A binder for this site on the spore coat protein from Bacillales has to recognize a helical surface on which charged and nonpolar side chains lie side by side. Glutamates and aspartates, with a few basic residues among them, surround exposed methionine, leucine and alanine. The chemical problem is to cover the nonpolar surface without stripping water from charges that then find no partner.

The target sequence was: MNDDKKKLEEVLSHSLEVEEDLMRTYLITADNIHDDAELKNRLENFAEGNAKRTDQLMNELKELKDK

The starting design, a nanobody (VHH) of 126 residues, was: EVQLVESGGGLVQPGGSLRLSCAASGRTLSDFIMAWYRQAPGKGRELVAGINSAGDTKYADSVKGRFTISRDNAKNTLYLQMNSLRPEDTAVYYCAAIPARGYKNLYPSERILAYWGQGTLVTVSS

Folding the sequences together gives this model.
């Protein structure tokens, strides 16, 4: 039970890092696109998805620590 | 390339006020997610306040009601107005940013912020 909580915390923490890395990558990449408005917008939309999941993962981690 | 330079730190008595500035060069800040972070001696960095390109703001619970983040796009400068300062506000304050045109959800986590200033020291003591 204690090990299961630690494994879940590790998965959620790792997933958070991945989402943040992708968000940063997509935002920087989109900022450097000057001649393809569709791809720029698509990458910005990807980053918005990463940001939403980051917020959800942080809430889950907070709740896990409070239990 | 974006360069961020903080200023306005100093020594202030408890209950006093300071206004921090973060001047940007290389790019205009209007489309950035920006944040103030602080690091007290021997501690990790923590978020103080964030602002997105739409002007939505977020504050750490410890500073709500006392600190105000704002941005002046004409001066290309981010501000932190700090009122009712306490000794626990003593820290190096960092400005940080990432480009995020049109981005509506605010989450200025330390990991996503790409550009960082060198910091400005705020000491709150008698």
């Amino acid at each position: 039970m204690n090990d299961d909580k630690k494994k879940l915390e590790e998965v959620l923490s790792h997933s958070l890092e991945v989402e943040e890395d992708l968000m940063r990558t997509y935002l920087i990449t989109a900022d450097n696109i000057h001649d393809d408005a569709e791809l720029k917008n698509r990458l910005e939309n990807f980053a918005e998805g990463n940001a939403k999941r980051t917020d959800q993962l942080m809430n889950e981690l907070k709740e896990l620590k409070d239990k | 390339e974006v360069q961020l330079v903080e200023s306005g730190g100093g020594l202030v008595q408890p209950g006093g006020s300071l206004r921090l500035s973060c001047a940007a060069s290389g790019r205009t800040l209007s489309d950035f997610i920006m944040a103030w972070y602080r690091q007290a001696p021997g501690k990790g960095r923590e978020l103080v306040a964030g602002i997105n390109s739409a002007g939505d703001t977020k504050y750490a619970d410890s500073v709500k009601g006392r600190f105000t983040i704002s941005r002046d796009n004409a001066k290309n400068t981010l501000y932190l107005q700090m009122n009712s300062l306490r000794p626990e506000d003593t820290a190096v304050y960092y400005c940080a940013a990432i480009p995020a045109r049109g981005y509506k959800n605010l989450y200025p986590s330390e990991r996503i912020l790409a550009y960082w200033g060198q910091g400005t020291l705020v000491t709150v003591s008698s």

Residues are numbered sequentially along each chain, not by an antibody scheme. Every structure and outcome described here was computed, and none was measured in a laboratory.

The starting nanobody engaged the target mainly through its third complementarity-determining region (CDR3). Binder residues Ile98, Pro99, Ala100 and Ala114 covered the target's Arg24, Leu27, Ile28 and Asp31, while Ser109, Arg111 and Ile112 met the target stretch from Glu17 to Met23. The binder's Tyr103 and Tyr107 reached toward the target's C-terminal portion, and Arg27 of CDR1 formed a salt bridge with target Asp31.

## Round 1: Y107T

The model suggested that Y107T hindered recognition of the target. Tyr107, in CDR3, had rested against target Met58, and with threonine there the binder could not be placed with confidence. A short, branched side chain probably could not span the distance that the ring had covered. The starting design was retained.

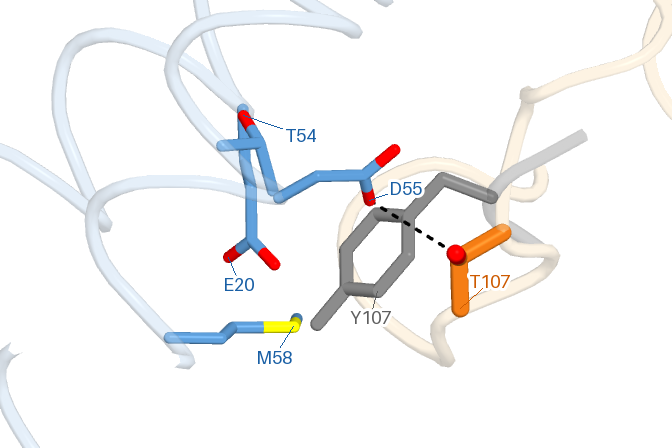
Y107T, with the old side chain in gray, the new one in orange, and target residues Glu20, Thr54, Asp55 and Met58 in blue. Each close-up shows one of several predicted models, with close polar atoms joined by dashes; the text counts only contacts that most of the models share.

## Round 2: Y107Q

When Y107Q was applied to the starting design, predicted binding went down. No reliable pose emerged to show what became of the contact with target Met58. Glutamine reaches further than threonine, so the two results together suggested that tyrosine's broad aromatic surface mattered, and it was kept.

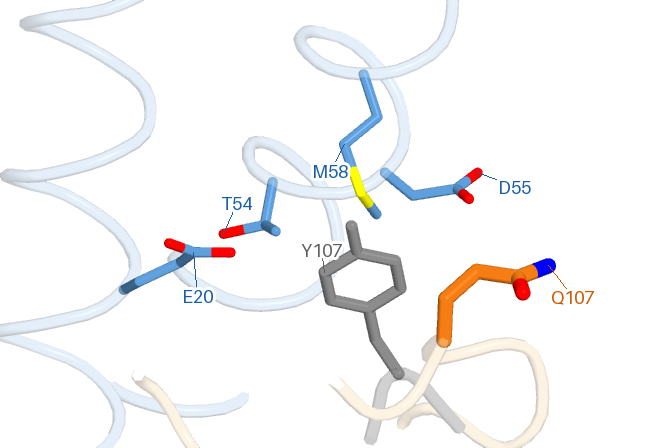
Y107Q beside target residues Glu20, Thr54, Asp55 and Met58.

## Round 3: R111Y

The R111Y variant was predicted to bind less strongly than the best design so far. Arg111 of CDR3 had lain along target Glu17 and Glu20 and formed a salt bridge with Asp21, whereas the tyrosine's position was uncertain. Removing a positive charge from this acidic cluster was the likely cost, and the edit was dropped.

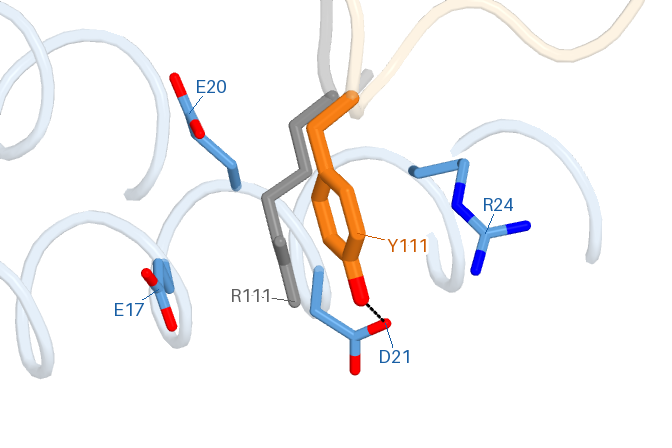
R111Y with target residues Glu17, Glu20, Asp21 and Arg24.

## Round 4: R111F

According to the model, R111F impaired recognition, and it too was set aside. The variant had no well-defined pose. Phenylalanine offers neither a charge nor a hydrogen-bond donor to the target carboxylates that arginine had faced, which supported the inference that bulk alone was insufficient here.

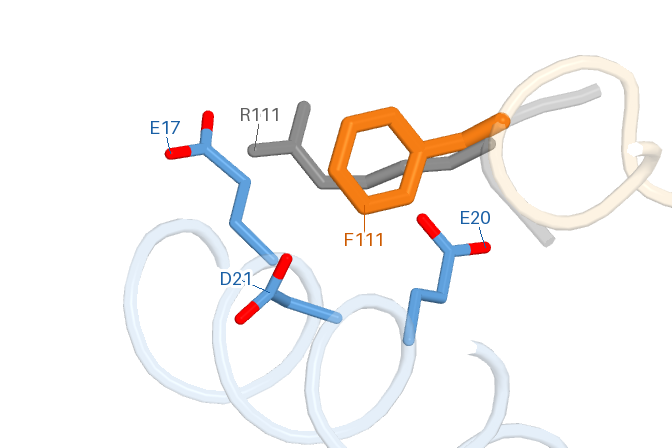
R111F with target residues Glu17, Glu20 and Asp21.

## Round 5: N105S

With N105S in the binder, computed binding stayed about level. Asn105 of CDR3 had made no persistent contact, and serine only grazed target Lys52. Binder Tyr107 also lost its packing on target Met58 at no evident cost, so that contact alone seemed unlikely to explain the value of the tyrosine. The edit was not carried forward.

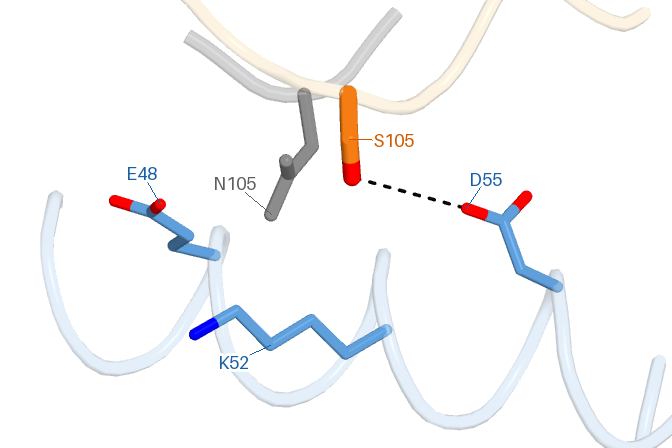
N105S near target residues Glu48, Lys52 and Asp55.

## Round 6: I112Y

The I112Y variant was expected to bind more weakly than the starting design, which remained the best so far. Ile112 of CDR3 had fitted against target Glu20 and Met23, but the model gave no dependable placement for tyrosine. The larger, more polar ring may have been a poor match for a space suited to a compact aliphatic group.

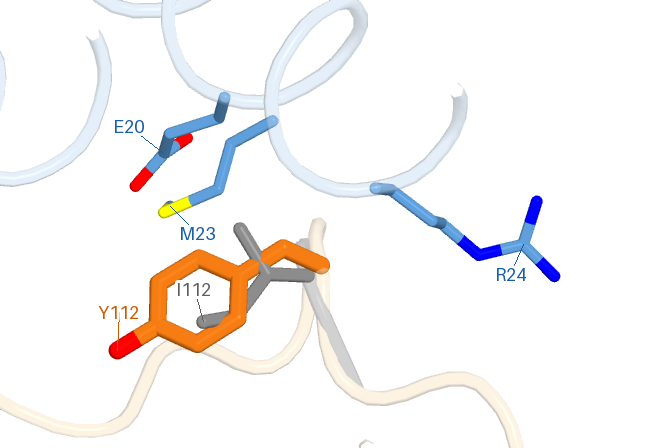
I112Y with target residues Glu20, Met23 and Arg24.

## Round 7: R111Y/I112T

The model indicated that R111Y/I112T hindered recognition severely, and the pair was rejected. The original CDR3 residues had together covered target Glu17, Glu20, Asp21 and Met23, while their replacements could not be located reliably. The loss exceeded that of R111Y alone, suggesting that a smaller, polar residue at 112 added to the damage, although I112T was not examined separately.

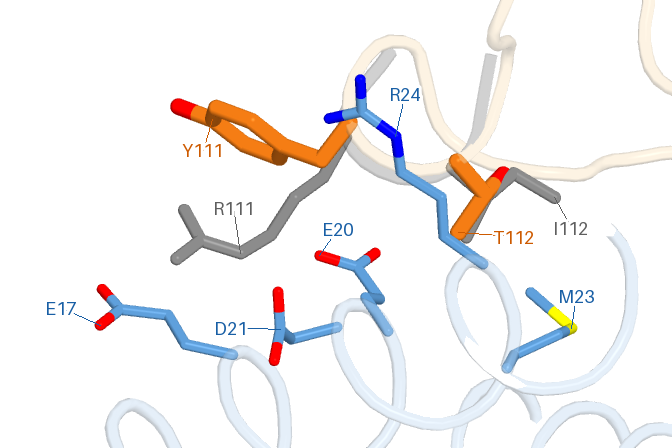
R111Y/I112T with target residues Glu17, Glu20, Asp21, Met23 and Arg24.

## Round 8: Y103R/R111D

When Y103R/R111D was introduced, predicted binding fell, and neither edit was kept. Tyr103 of CDR3 had packed against target Met23, Glu48 and Ala51, and Arg111 had paired with target Asp21. Aspartate at 111 would plausibly be repelled by the acidic cluster, but with an uncertain pose and simultaneous changes, the loss could not be assigned to either edit.

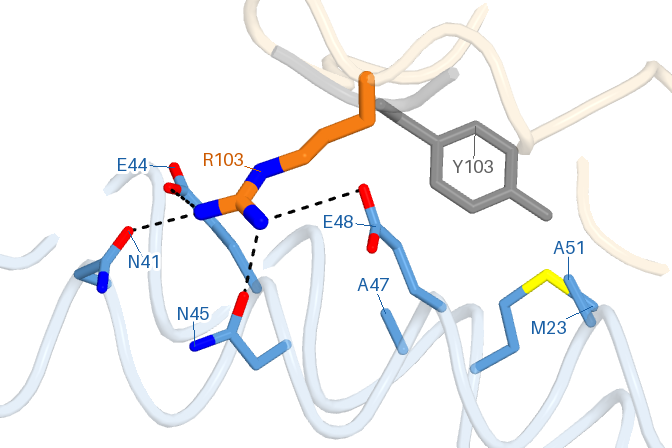
Y103R with nearby target residues, including Met23, Glu44, Glu48 and Ala51.

## Round 9: Y103M

The Y103M variant was predicted to bind more strongly than the starting design and became the best design so far. Where tyrosine had touched target Met23, Glu48 and Ala51, methionine lay against Leu27, Ala47 and Glu48. Its flexible, nonpolar chain probably conformed to this largely hydrophobic patch better than a rigid ring could.

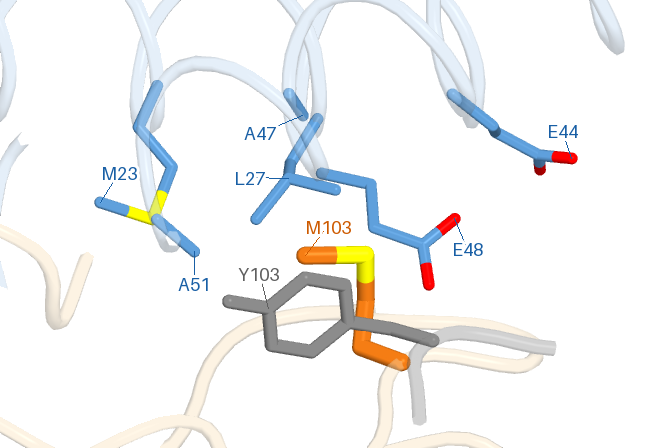
Y103M among target residues Met23, Leu27, Glu44, Ala47, Glu48 and Ala51.

## Round 10: I112Y

The model suggested that I112Y, now made alongside Met103, again weakened recognition. This time the tyrosine could be placed: it kept isoleucine's contact with target Met23 but exchanged Glu20 for Arg24. The shift was consistent with a ring too large to sit where isoleucine had, and Ile112 stayed.

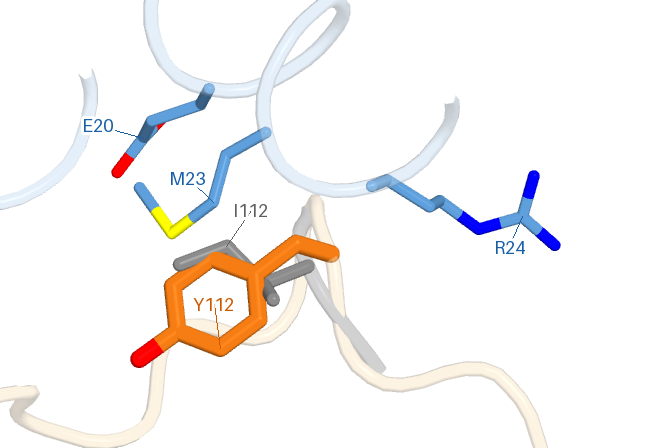
I112Y beside target residues Glu20, Met23 and Arg24.

## Round 11: S53R

When S53R was applied, computed binding stayed essentially flat. Neither serine nor arginine at this CDR2 position made lasting contact with the target. An extra positive charge apparently offered little without an acidic partner in reach, and the edit was not retained.

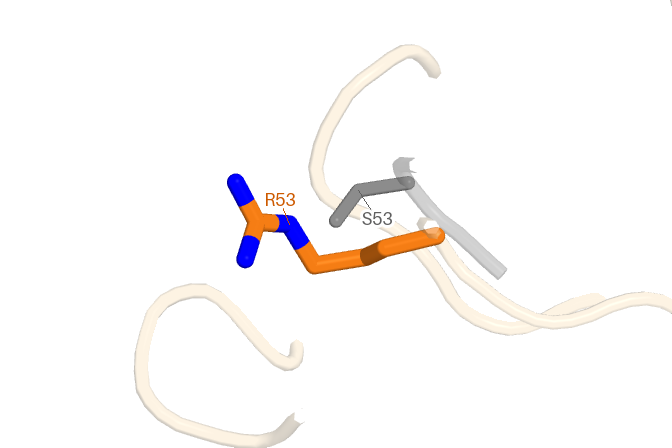
S53R, with no target residue close enough to be drawn.

## Round 12: I33L

The I33L variant was predicted to bind about as strongly as the best design so far, which was left unchanged. This CDR1 edit exchanged one hydrophobic isomer for another, and neither engaged the target consistently.

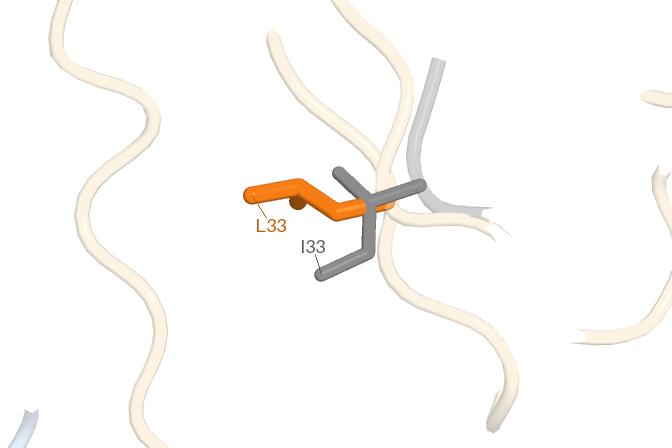
I33L, with no target residue near enough to appear.

## Round 13: G102R

In the model, G102R enhanced recognition, and it joined Y103M in the best design so far. Gly102 of CDR3 had made no stable contact. Arginine packed along target Glu44, formed salt bridges with Glu44 and Glu48, and hydrogen-bonded to Asn45 and to both the side chain and backbone of Asn41. A guanidinium group, positively charged and able to donate hydrogen bonds in several directions, appeared well suited to this patch of acids and amides.

Elsewhere, binder Met103 gained contact with target Met23, while Ala114 and the backbone of Arg111 in the binder engaged target Arg24, so the loop as a whole may have settled more closely.

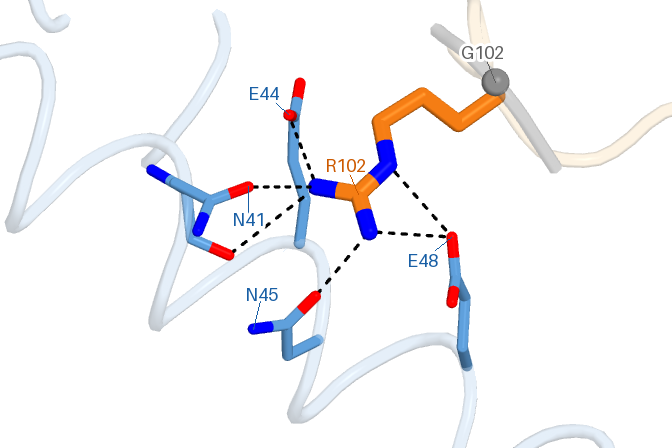
G102R with target residues Asn41, Glu44, Asn45 and Glu48.

## Round 14: A100R

When A100R was added, predicted binding dropped sharply. Ala100 of CDR3 had only brushed target Leu27, whereas arginine lay across Met23 and Leu27 and formed a salt bridge with Glu48. Binder Met103, however, lost its hold on target Leu27. The long, charged side chain probably intruded on the hydrophobic patch at a cost that the new ion pair could not repay, and alanine was kept.

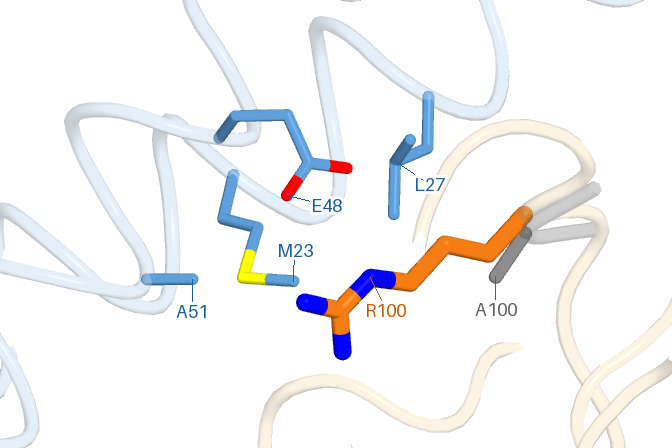
A100R with target residues Met23, Leu27, Glu48 and Ala51.

## Round 15: R111K

The R111K variant was expected to bind less strongly than the best design so far and was not adopted. Lysine preserved the packing on target Glu20 and the main-chain hydrogen bond to Arg24, but lost the salt bridge with Asp21, the packing on Glu17 and the hydrogen bond to that residue's backbone. Positive charge alone thus seemed insufficient, with arginine's reach and forked head group likely to matter as well.

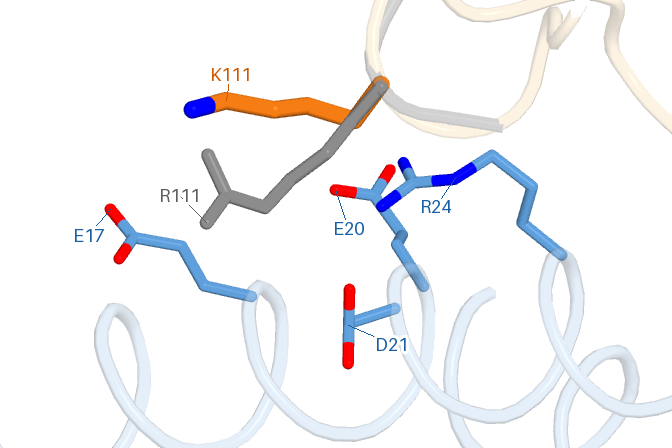
R111K with target residues Glu17, Glu20, Asp21 and Arg24.

## Round 16: R102H

The model suggested that R102H hindered recognition, so Arg102 remained. Histidine made only glancing contact with target Glu44 and Glu48, and the salt bridges disappeared along with the hydrogen bonds to Asn41 and Asn45. Shorter and mostly uncharged at neutral pH, it presumably could not sustain arginine's polar network.

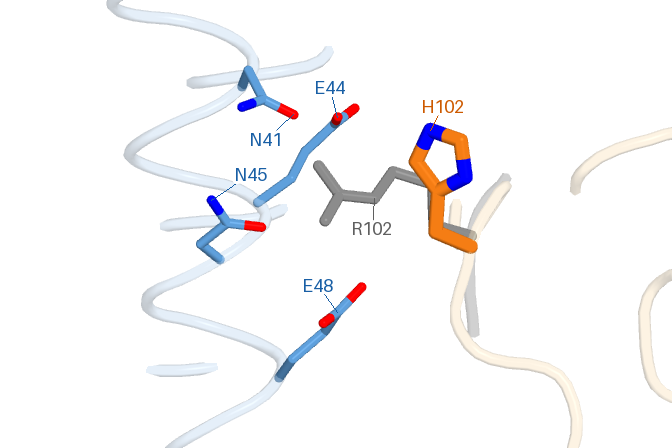
R102H with target residues Asn41, Glu44, Asn45 and Glu48.

## Round 17: A114D

With A114D in CDR3, computed binding went down, and the edit was discarded. Alanine had packed against target Arg24 and Ile28; aspartate stayed on Ile28 and formed a salt bridge with Arg24. Desolvating a carboxylate beside a nonpolar side chain may have cost more than the ion pair returned.

Other contacts shifted too. Binder Ala100 gained packing on target Leu27, and binder Arg101 reached target Lys40 and Asn41. Meanwhile, binder Arg102 lost a hydrogen bond to target Asn41 and its salt bridge with Glu48, and binder Leu106 left target Met23.

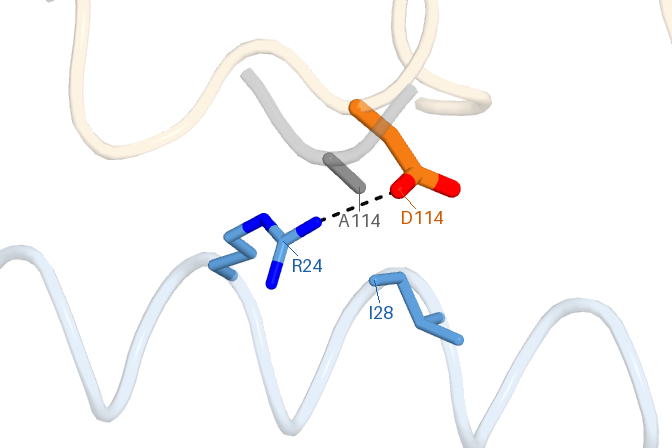
A114D with target residues Arg24 and Ile28.

## Round 18: P108L/L113M

The P108L/L113M variant was predicted to bind more strongly than the best design so far, and both CDR3 edits were carried forward. Position 108 had no sustained target contact as either proline or leucine. Leu113 had scarcely reached target Arg24, whereas Met113 hydrogen-bonded to it through its own backbone.

Replacing proline may have relaxed the loop, but neither edit could be credited individually. The contacts of binder residues 100, 101, 102 and 106 shifted just as they had with A114D, which had the opposite outcome, so those shifts alone explained neither result.

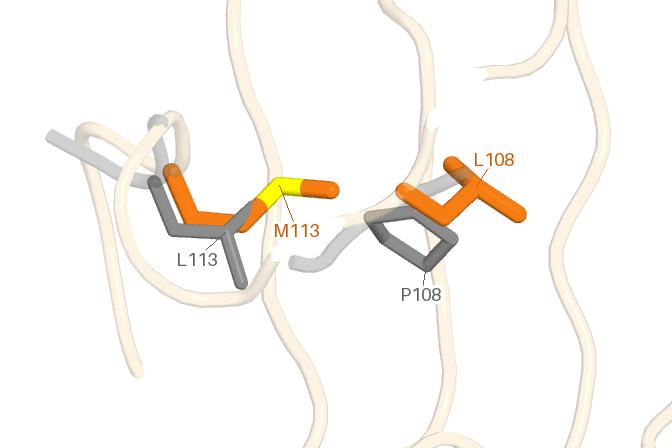
P108L/L113M, with no target residue close enough to be drawn.

## Round 19: I33L

The model indicated that I33L, repeated on the updated design, had no appreciable effect on recognition. Neither side chain at this CDR1 position held a contact with the target. Binder Tyr107 lost its packing against target Met23 without a clear penalty, and the edit was not kept.

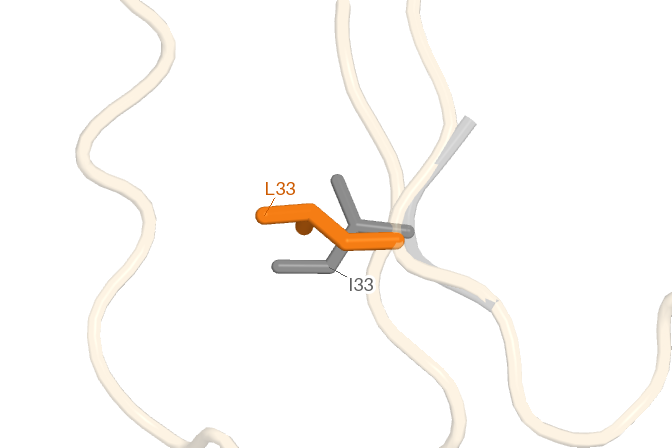
I33L, with no target residue near enough to be shown.

## The resulting design and the preferences of the site

The best design overall carried G102R/Y103M/P108L/L113M. It was predicted to bind far better than the starting design, and its interface was modelled with confidence.

Its sequence was: EVQLVESGGGLVQPGGSLRLSCAASGRTLSDFIMAWYRQAPGKGRELVAGINSAGDTKYADSVKGRFTISRDNAKNTLYLQMNSLRPEDTAVYYCAAIPARRMKNLYLSERIMAYWGQGTLVTVSS

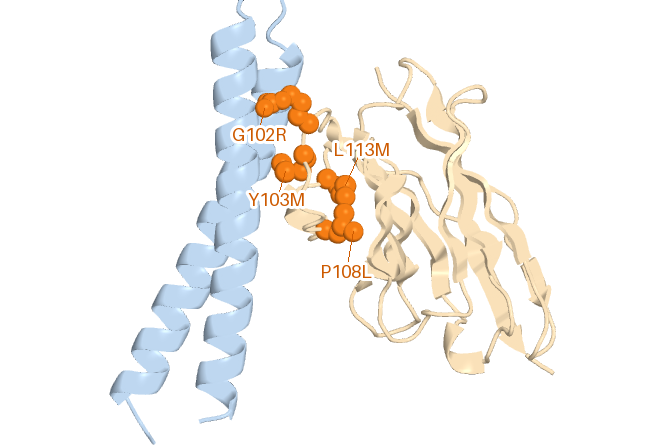
The whole final complex, with the target in pale blue, the binder in pale orange and the side chains that differ from the start as orange spheres.

The predictions favored a CDR3 that covered the target's nonpolar center and placed an arginine at each acidic flank. Binder Arg111 paired with target Glu20 and Asp21 in the final complex, and neither lysine nor an aromatic residue had matched it. Binder Arg102 engaged target Asn41, Glu44 and Asn45 and was preferred to glycine or histidine. Over target Met23, Leu27 and Ile28, the preferred binder residues were a flexible methionine at 103, a compact isoleucine at 112 and small alanines at 100 and 114. Tyrosine was favored over smaller polar residues at 107, where it finally contacted target Glu20, Met23 and Thr54, and the binder's Leu108 and Met113 were supported only as a pair.

The predictions disfavored removing either flanking arginine, placing tyrosine at 112, or introducing charge beside the nonpolar patch at 100 or 114, even where a salt bridge resulted. The edits tried at binder positions 33, 53 and 105 made little difference. In the model, this site rewarded long cationic side chains that could reach its carboxylates and closely fitting nonpolar ones in between.